# Minibinder mutations at an arginine-rich site on endonuclease III

This site on bacterial endonuclease III, a DNA repair enzyme, posed a problem of mixed chemistry. Exposed phenylalanines lay among arginines, small polar side chains and loop backbone, so a binder had to cover nonpolar surface without stranding charges or hydrogen-bonding groups away from water. Every structure and every effect on binding described here was predicted by computation, not measured.

Target sequence: MVQVEQVDGILRSLAVLYPDATTDLVHANPYELLVATILSAQTTDVRVNQVTPELFARYPDPHALAGASREDLEKILRPLGFFRAKAKSLEGLGKALVEEHDAVVPATRDELMKLPGVGRKTANVVLGNAFGIPAITVDTHVGRLTRRWGWTAHKDPVKAERDLMEIMPEDNWTIDCHRIIYHGRAVCHARAPKCGACELAELCPSAS

Starting 72-residue minibinder: DEQEYKKQNIIVLGEVYKEEKPGDSPSSIDKVFFDSYVNLAKTGEVTDEQFDQFMKVAKEVFKELPDFNLDQ

Co-folded model of the target and the binder:
């Protein structure tokens, strides 16, 4: 069973280590974050940030995106993985936002998930980081670290999310997920985790 | 061009694998698989059969790939 003291200890230490953790995706508003997050699927944030300056200069809002051609989008998106599929998603996204949402990014998970290219993970990122609506984003890092800490046994992201919602303080869900991600990248690697340098090692049942 | 798309997918998924190493423990078989396909994409051409094989394994490794059109 998960101990409240262990959870609080880990989260408090993460807050000290990574006080300003946030998304690495460069964005100025909810539209830009939504687009950048769609583009980040199975692609590195570095590559996304390489294309978004030109993309947002050409298509600064949903009305501009609704007018984009698939071919022009593909040219801009070429450095990304799945760039044809992502161009198709952005073409549909611009039109859906204008036609169904008055060119305003919706602030509910259900409405976001109906948009092209938007699954649960993308919706949760947008809710938390653009709208301040607490959400838990289970990516590969969050899943790995929370399994290693004993907070969940589930590999399925939706089931893991449910477990984490029961133990993590709701007000901090978004930033604590970013802190977990930062720690997973810097210390608690999938291969050869740096447990000797991990400030959480005494609280971690998986520490070697 | 279809070659550009296939190659870009392989190269970028190889980068994601290297950075994220999905799962709790690394698999040496998966690492060799991704490294060999990345090398193929950088130095040669990728057949439709090779790309389909790559994507089949990638779906198993990542569990969730985008619901994107991969046949074009």
């Amino acid at each position: 069973m998960v101990q409240v003291e262990q959870v609080d200890g880990i989260l408090r230490s993460l807050a000290v280590l990574y006080p300003d953790a946030t998304t690495d995706l460069v964005h100025a508003n909810p539209y830009e974050l939504l687009v950048a997050t769609i583009l980040s699927a199975q692609t590195t944030d570095v590559r996304v940030n390489q294309v978004t300056p030109e993309l947002f200069a050409r298509y600064p809002d949903p009305h501009a995106l609704a007018g984009a051609s698939r071919e022009d989008l593909e040219k801009i998106l070429r450095p990304l993985g799945f760039f044809r599929a992502k161009a198709k998603s952005l073409e549909g996204l611009g039109k859906a936002l204008v036609e169904e949402h008055d060119a305003v990014v919706p602030a509910t998970r259900d409405e976001l998930m109906k948009l092209p290219g938007v699954g649960r993970k993308t919706a949760n990122v947008v809710l938390g980081n653009a709208f301040g609506i607490p959400a838990i984003t289970v990516d590969t890092h969050v899943g790995r670290l929370t399994r290693r800490w004993g907070w969940t046994a589930h590999k399925d992201p939706v089931k893991a999310e449910r477990d984490l919602m029961e133990i993590m303080p709701e007000d901090n869900w978004t930033i604590d997920c970013h802190r977990i991600i930062y720690h997973g990248r810097a210390v608690c690697h999938a291969r050869a985790p740096k447990c000797g340098a991990c400030e959480l090692a005494e609280l971690c049942p998986s520490a070697s | 061009d279809e070659q550009e798309y296939k190659k870009q997918n392989i190269i970028v998924l190889g980068e994601v694998y290297k950075e994220e190493k999905p799962g709790d423990s690394p698999s040496s078989i998966d690492k060799v698989f991704f490294d060999s396909y990345v090398n193929l994409a950088k130095t040669g051409e990728v057949t439709d059969e090779q790309f389909d094989q790559f994507m089949k394994v990638a779906k198993e490794v990542f569990k969730e790939l985008p619901d994107f059109n991969l046949d074009q």

The binder's first helix made most of the starting contacts. Each mutant was built on, and compared with, the reference: the highest-ranked design up to that point, initially the starting one.

## 1. L70M/Q72F

L70M/Q72F, in the binder's C-terminal loop, ranked lower than the reference. Methionine lay against target Phe82 as leucine had, while position 72 traded a glancing contact with target Arg84 for packing on Phe82. Elsewhere, binder Glu4 and Glu15 stopped packing against target Phe83 and Arg47, respectively. Those losses may have outweighed the added aromatic contact.

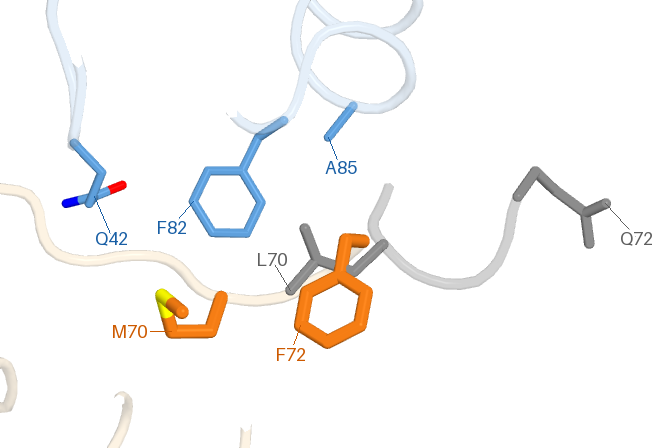
L70M/Q72F by target Gln42, Phe82 and Ala85, with the old binder laid onto the new pose (old side chains gray, new ones orange, target residues blue). The close-ups each come from a single predicted structure, whose polar contacts are dashed; the text follows the consensus of the predictions, so the two can differ.

## 2. E15V/E64D

E15V/E64D was a far poorer predicted binder and could not be placed reliably on the target. In helix 1, binder Glu15 had rested on target Arg47 and formed a salt bridge with it, which valine cannot do. Binder Glu64, in helix 3, had only brushed target Pro157. The lost charge pair seemed the likelier cause, although neither mutation was tested alone.

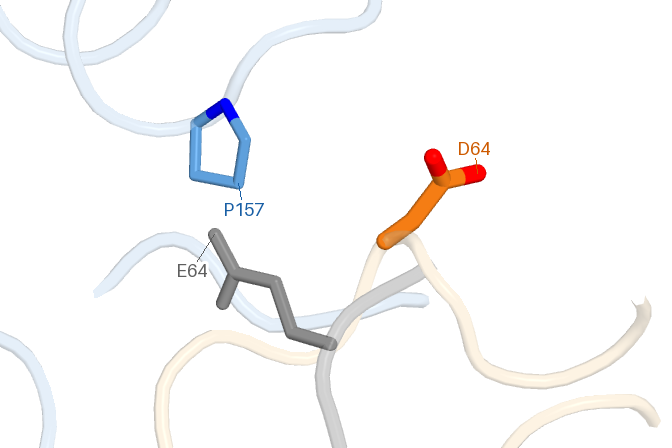
E64D near target Pro157, with the mutant laid onto the reference pose.

## 3. E4K/F62D

With E4K/F62D, the design ranked far lower and had no dependable pose. Binder Glu4, early in helix 1, had touched target Phe83 and formed a salt bridge with Arg78, which lysine would be expected to repel. Binder Phe62 had no lasting target contact, but replacing its ring with a charge could have destabilized helix 3.

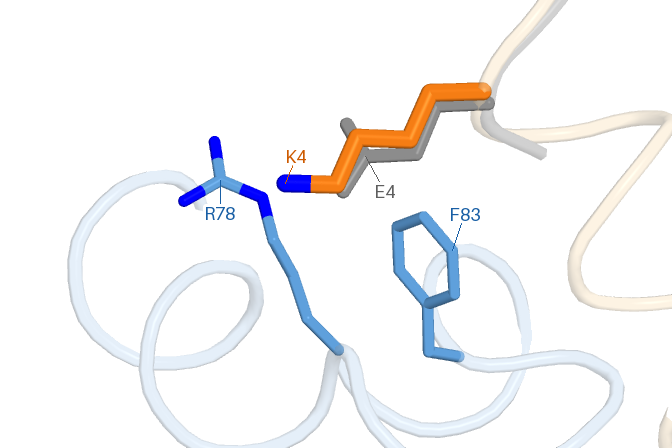
E4K beside target Arg78 and Phe83, with the mutant superimposed on the reference pose.

## 4. E2Y/V12M

The helix 1 pair E2Y/V12M ranked far below the reference, and its binding mode was uncertain. Tyrosine removed the charge that had paired binder Glu2 with target Arg84. Binder Val12 had nestled among target Thr43, Arg47 and Gly81, where the longer methionine may not have fitted. Either mutation could have been responsible.

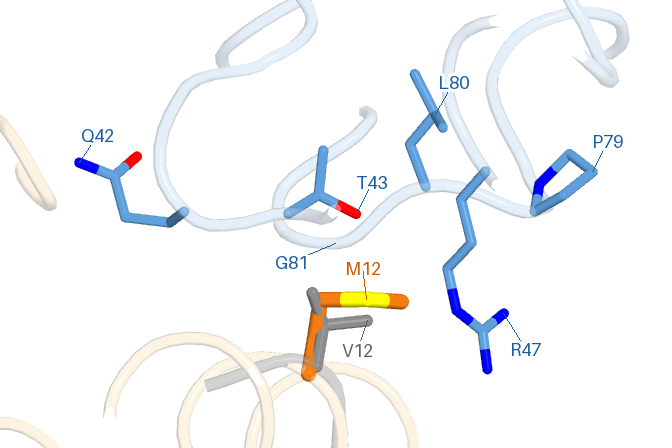
V12M among target Gln42, Thr43, Arg47, Pro79, Leu80 and Gly81.

## 5. L13V/E19D

L13V/E19D shortened two helix 1 side chains and gave a much poorer predicted binder, with no convincing placement. Binder Leu13 had reached target Gln42 and Phe82, whereas Glu19 had only skimmed target Thr44 and Arg185. Valine may have been too short to keep that packing, and both replacements also favor helices less than the originals.

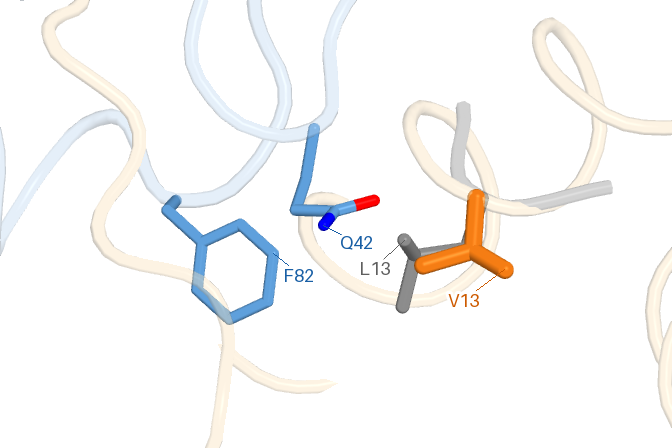
L13V by target Gln42 and Phe82, with the mutant laid onto the reference pose.

## 6. V12Y/G23Y

V12Y/G23Y ranked far lower, yielding no trustworthy model of the complex. A tyrosine ring was probably too large for the space that binder Val12 had filled against target Thr43, Arg47 and Gly81. Binder Gly23 had made no persistent target contact, but losing its flexibility might have strained the loop after helix 1.

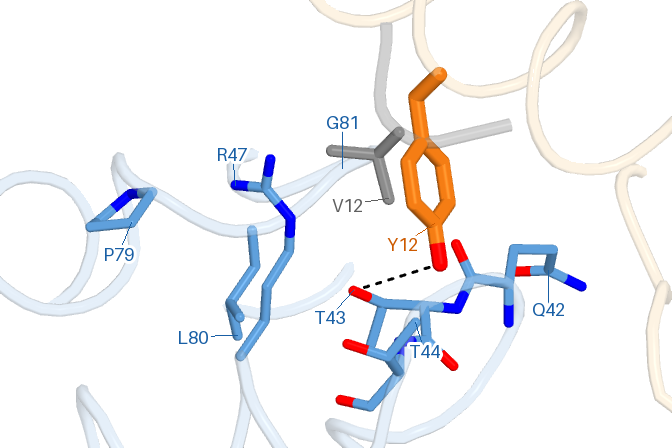
V12Y amid target Gln42, Thr43, Thr44, Arg47 and Pro79 to Gly81.

## 7. V12S/K31F

V12S/K31F made a poorer predicted binder. The pose changed: binder Ser12 left valine's site, lay against target Phe83 and Arg84, and hydrogen-bonded to the latter. Binder position 31, in helix 2, had no regular target contact as either residue. A small polar side chain may have been unable to hold helix 1 in its original place.

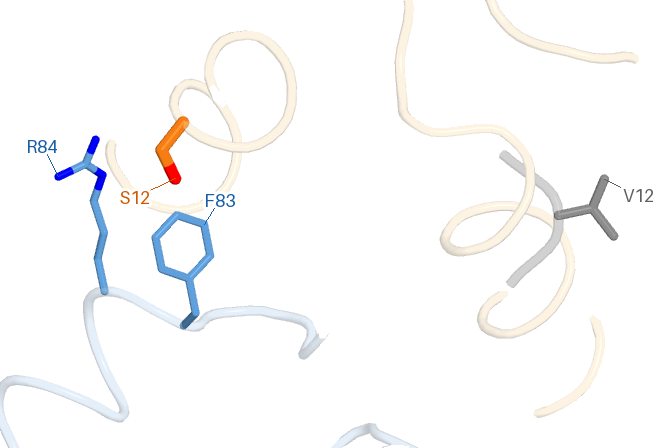
V12S near target Phe83 and Arg84, with the old binder laid onto the new pose.

## 8. V12L/E64N

The V12L/E64N mutant ranked much lower than the reference. Binder Leu12 kept contact with target Arg47 and Gly81 but exchanged Thr43 for Leu80. Nearby, binder Gln8 gained a hydrogen bond to the target's Leu80 backbone, while binder Asp1 lost its hydrogen bond to target Arg84, and binder Glu4 and Gln8 lost packing against target Phe83 and Pro79, respectively. Binder Asn64, now uncharged, remained peripheral. The pattern suggested that leucine's bulk had nudged helix 1.

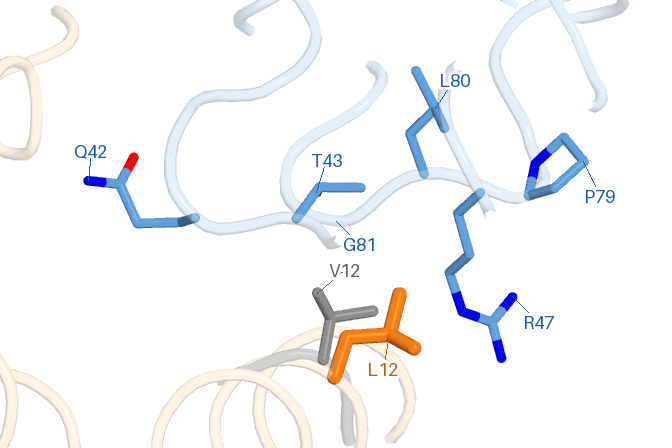
V12L among target Gln42, Thr43, Arg47, Pro79, Leu80 and Gly81.

## 9. Y5R/F62L

Y5R/F62L ranked lower. In helix 1, binder Tyr5 had spanned target Phe82, Phe83 and Arg84. Arginine gave up Phe82 and brought a positive charge close to Arg84, a plausible penalty. Binder Glu4 and Gln8 also came off target Phe83, and at target Arg191 a salt bridge from binder Asp24 replaced packing by Pro26. Binder position 62 stayed out of the interface, though leucine might have altered the fold.

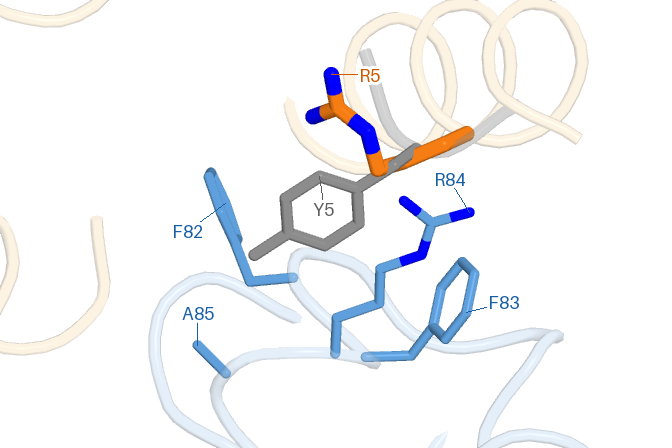
Y5R beside target Phe82, Phe83, Arg84 and Ala85.

## 10. K21F/D24S

K21F/D24S, in the loop after helix 1, ranked higher and became the reference. Binder Lys21 had lain against target Arg191; phenylalanine covered Ala190 as well. Binder Ser24 grazed Arg191, whereas aspartate had made no stable contact. Binder Tyr17 gained a hydrogen bond to that arginine, although binder Pro26 left it and Glu4 left target Phe83. Offering arginine an aromatic ring instead of another cation probably helped, but the mutations were not separated.

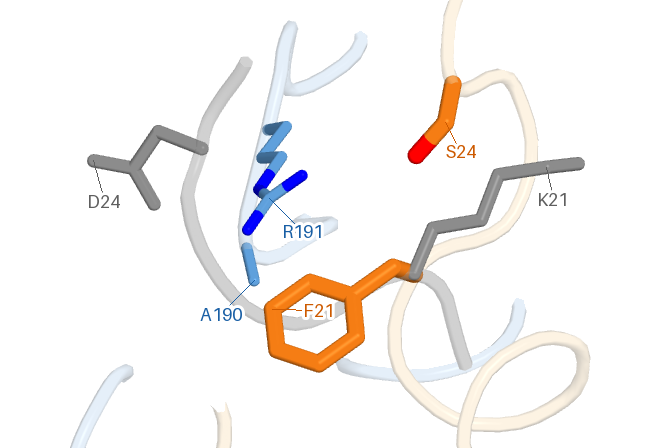
K21F/D24S by target Ala190 and Arg191, with the old binder laid onto the new pose.

## 11. Y17D/E20L

Y17D/E20L, late in helix 1, was a far poorer predicted binder than the new reference and lacked a reliable pose. Binder Tyr17 had hydrogen-bonded to target Arg191, and binder Glu20 to target His141. Leucine's side chain cannot form such a bond, and aspartate, despite its complementary charge, may have been too short to reach the arginine.

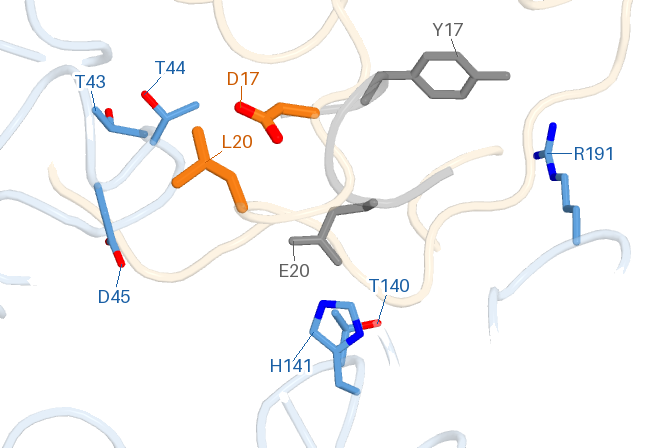
Y17D/E20L near target Thr43 to Asp45, Thr140, His141 and Arg191, with the mutant laid onto the reference pose.

## 12. V16I/S24D

V16I/S24D gave a better predicted binder, and both mutations were carried forward. In helix 1, binder Ile16 extended valine's contact with target Thr43 to Gln42. The restored binder Asp24 packed against target Arg191 and formed a salt bridge unavailable to serine. Binder Tyr17 lost its hydrogen bond there, while binder Asp67 gained a salt bridge to target Lys121. Fuller packing, better charge pairing or both could have explained the gain.

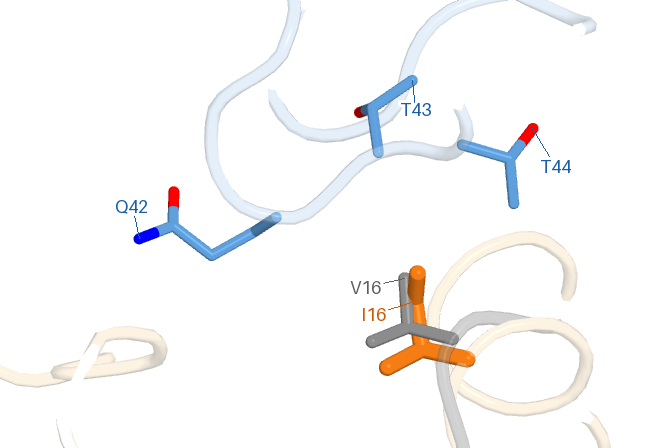
V16I beside target Gln42, Thr43 and Thr44.

## 13. I16T/E19R

Introducing I16T/E19R into helix 1 left the design ranked far lower. The smaller, polar binder Thr16 lost isoleucine's packing on target Thr43 and scarcely reached Gln42. Binder Glu19 had only brushed target Thr44, but arginine there approached target Arg185, like charge against like. Binder Asp24 also stopped packing against target Arg191. Lost packing and repulsion may both have contributed.

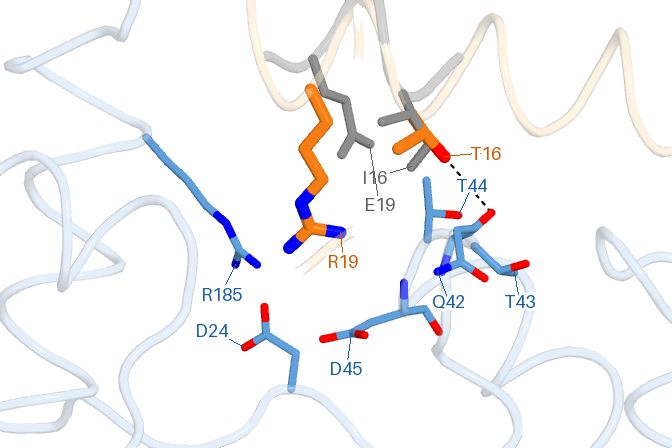
I16T/E19R with the target's Asp24, Gln42 to Asp45 and Arg185.

## 14. D30S/L70P

D30S/L70P was a poorer predicted binder than the reference. In helix 2, serine reduced binder Asp30's salt bridge with target Arg191 to a faint contact. Binder Asp24 lost its packing on that arginine, although Tyr17 regained its hydrogen bond. In the binder's tail, Pro70 kept leucine's contact with target Phe82 but not Gln42. Either the missing charge or the shorter, stiffer proline could have been the cause.

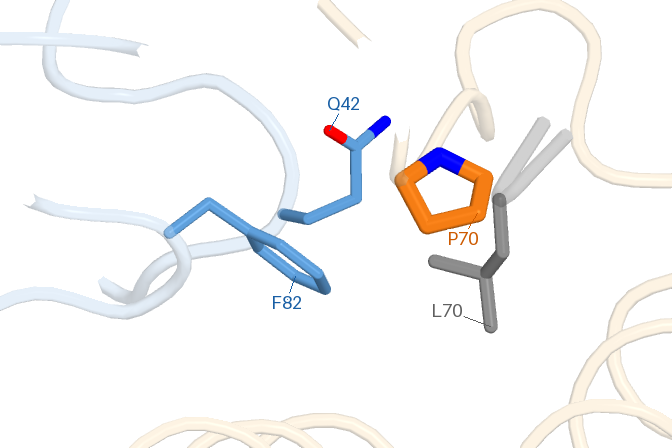
L70P next to target Gln42 and Phe82.

## 15. I16V/V61I

I16V/V61I ranked about level with the reference, which was retained. Binder Val16 kept target Thr43 but lost Gln42, and position 61 in helix 3 only skirted target Arg191 before and after. Binder Pro66 gained contact with target Pro157, while binder Glu64 lost a salt bridge to Arg191 and binder Leu70 left target Phe82. Unless Ile61 compensated, isoleucine at 16 offered little over valine, hinting that binder Asp24 mattered more in mutant 12.

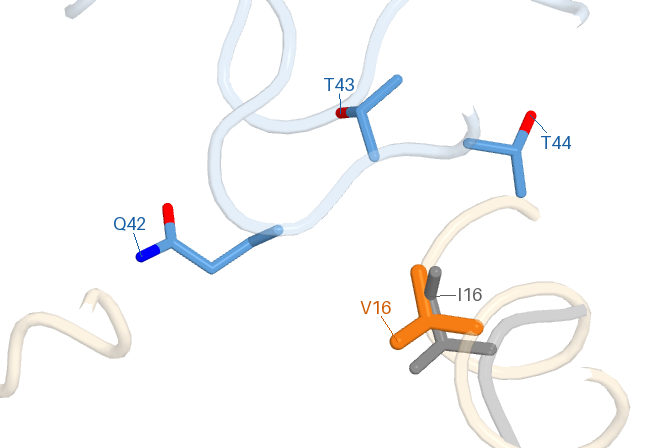
I16V beside target Gln42, Thr43 and Thr44.

## The final design and what the target favored

Mutant 12 was the best design overall and ranked higher than the start. Because position 24 had returned to aspartate, it differed only by V16I/K21F.

Final sequence: DEQEYKKQNIIVLGEIYKEEFPGDSPSSIDKVFFDSYVNLAKTGEVTDEQFDQFMKVAKEVFKELPDFNLDQ

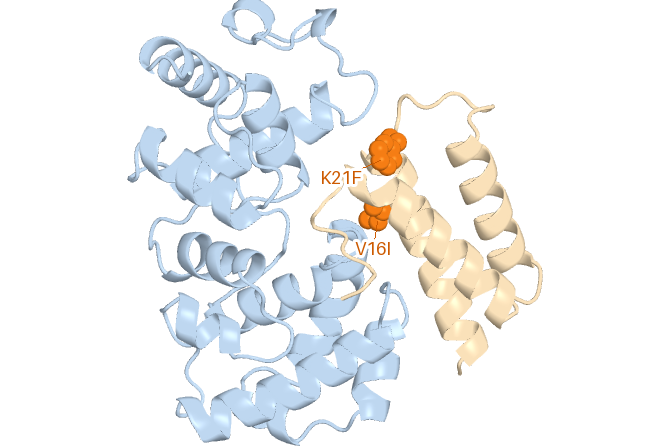
The final complex, with the target pale blue, the binder pale orange and the V16I/K21F side chains as orange spheres.

The predictions favored a first helix with closely fitted nonpolar side chains: binder Tyr5 across target Phe82 to Arg84, binder Leu13 on target Phe82, and valine or isoleucine at 16 on target Thr43. Binder position 12 appeared to need valine's compact shape, since every larger or polar replacement ranked lower, though always alongside a second mutation.

Polar contacts framed this core in the final model. Binder Gln8 and Asn9 hydrogen-bonded to the target backbone, and binder Glu2, Glu4 and Glu15 paired with target Arg84, Arg78 and Arg47, respectively. Around target Arg191, the favored arrangement combined an aromatic ring at binder position 21 with acids at 24, 30 and 64. In the binder's tail, Asp67 paired with target Lys121, and Leu70 covered target Gln42 and Phe82.

Although paired mutations left individual causes uncertain, the predictions argued against removing the salt-bridging acids, placing cations beside target arginines, shortening binder Leu13, losing binder Tyr17 and Glu20 together, enlarging position 12, or making position 12 or 16 polar.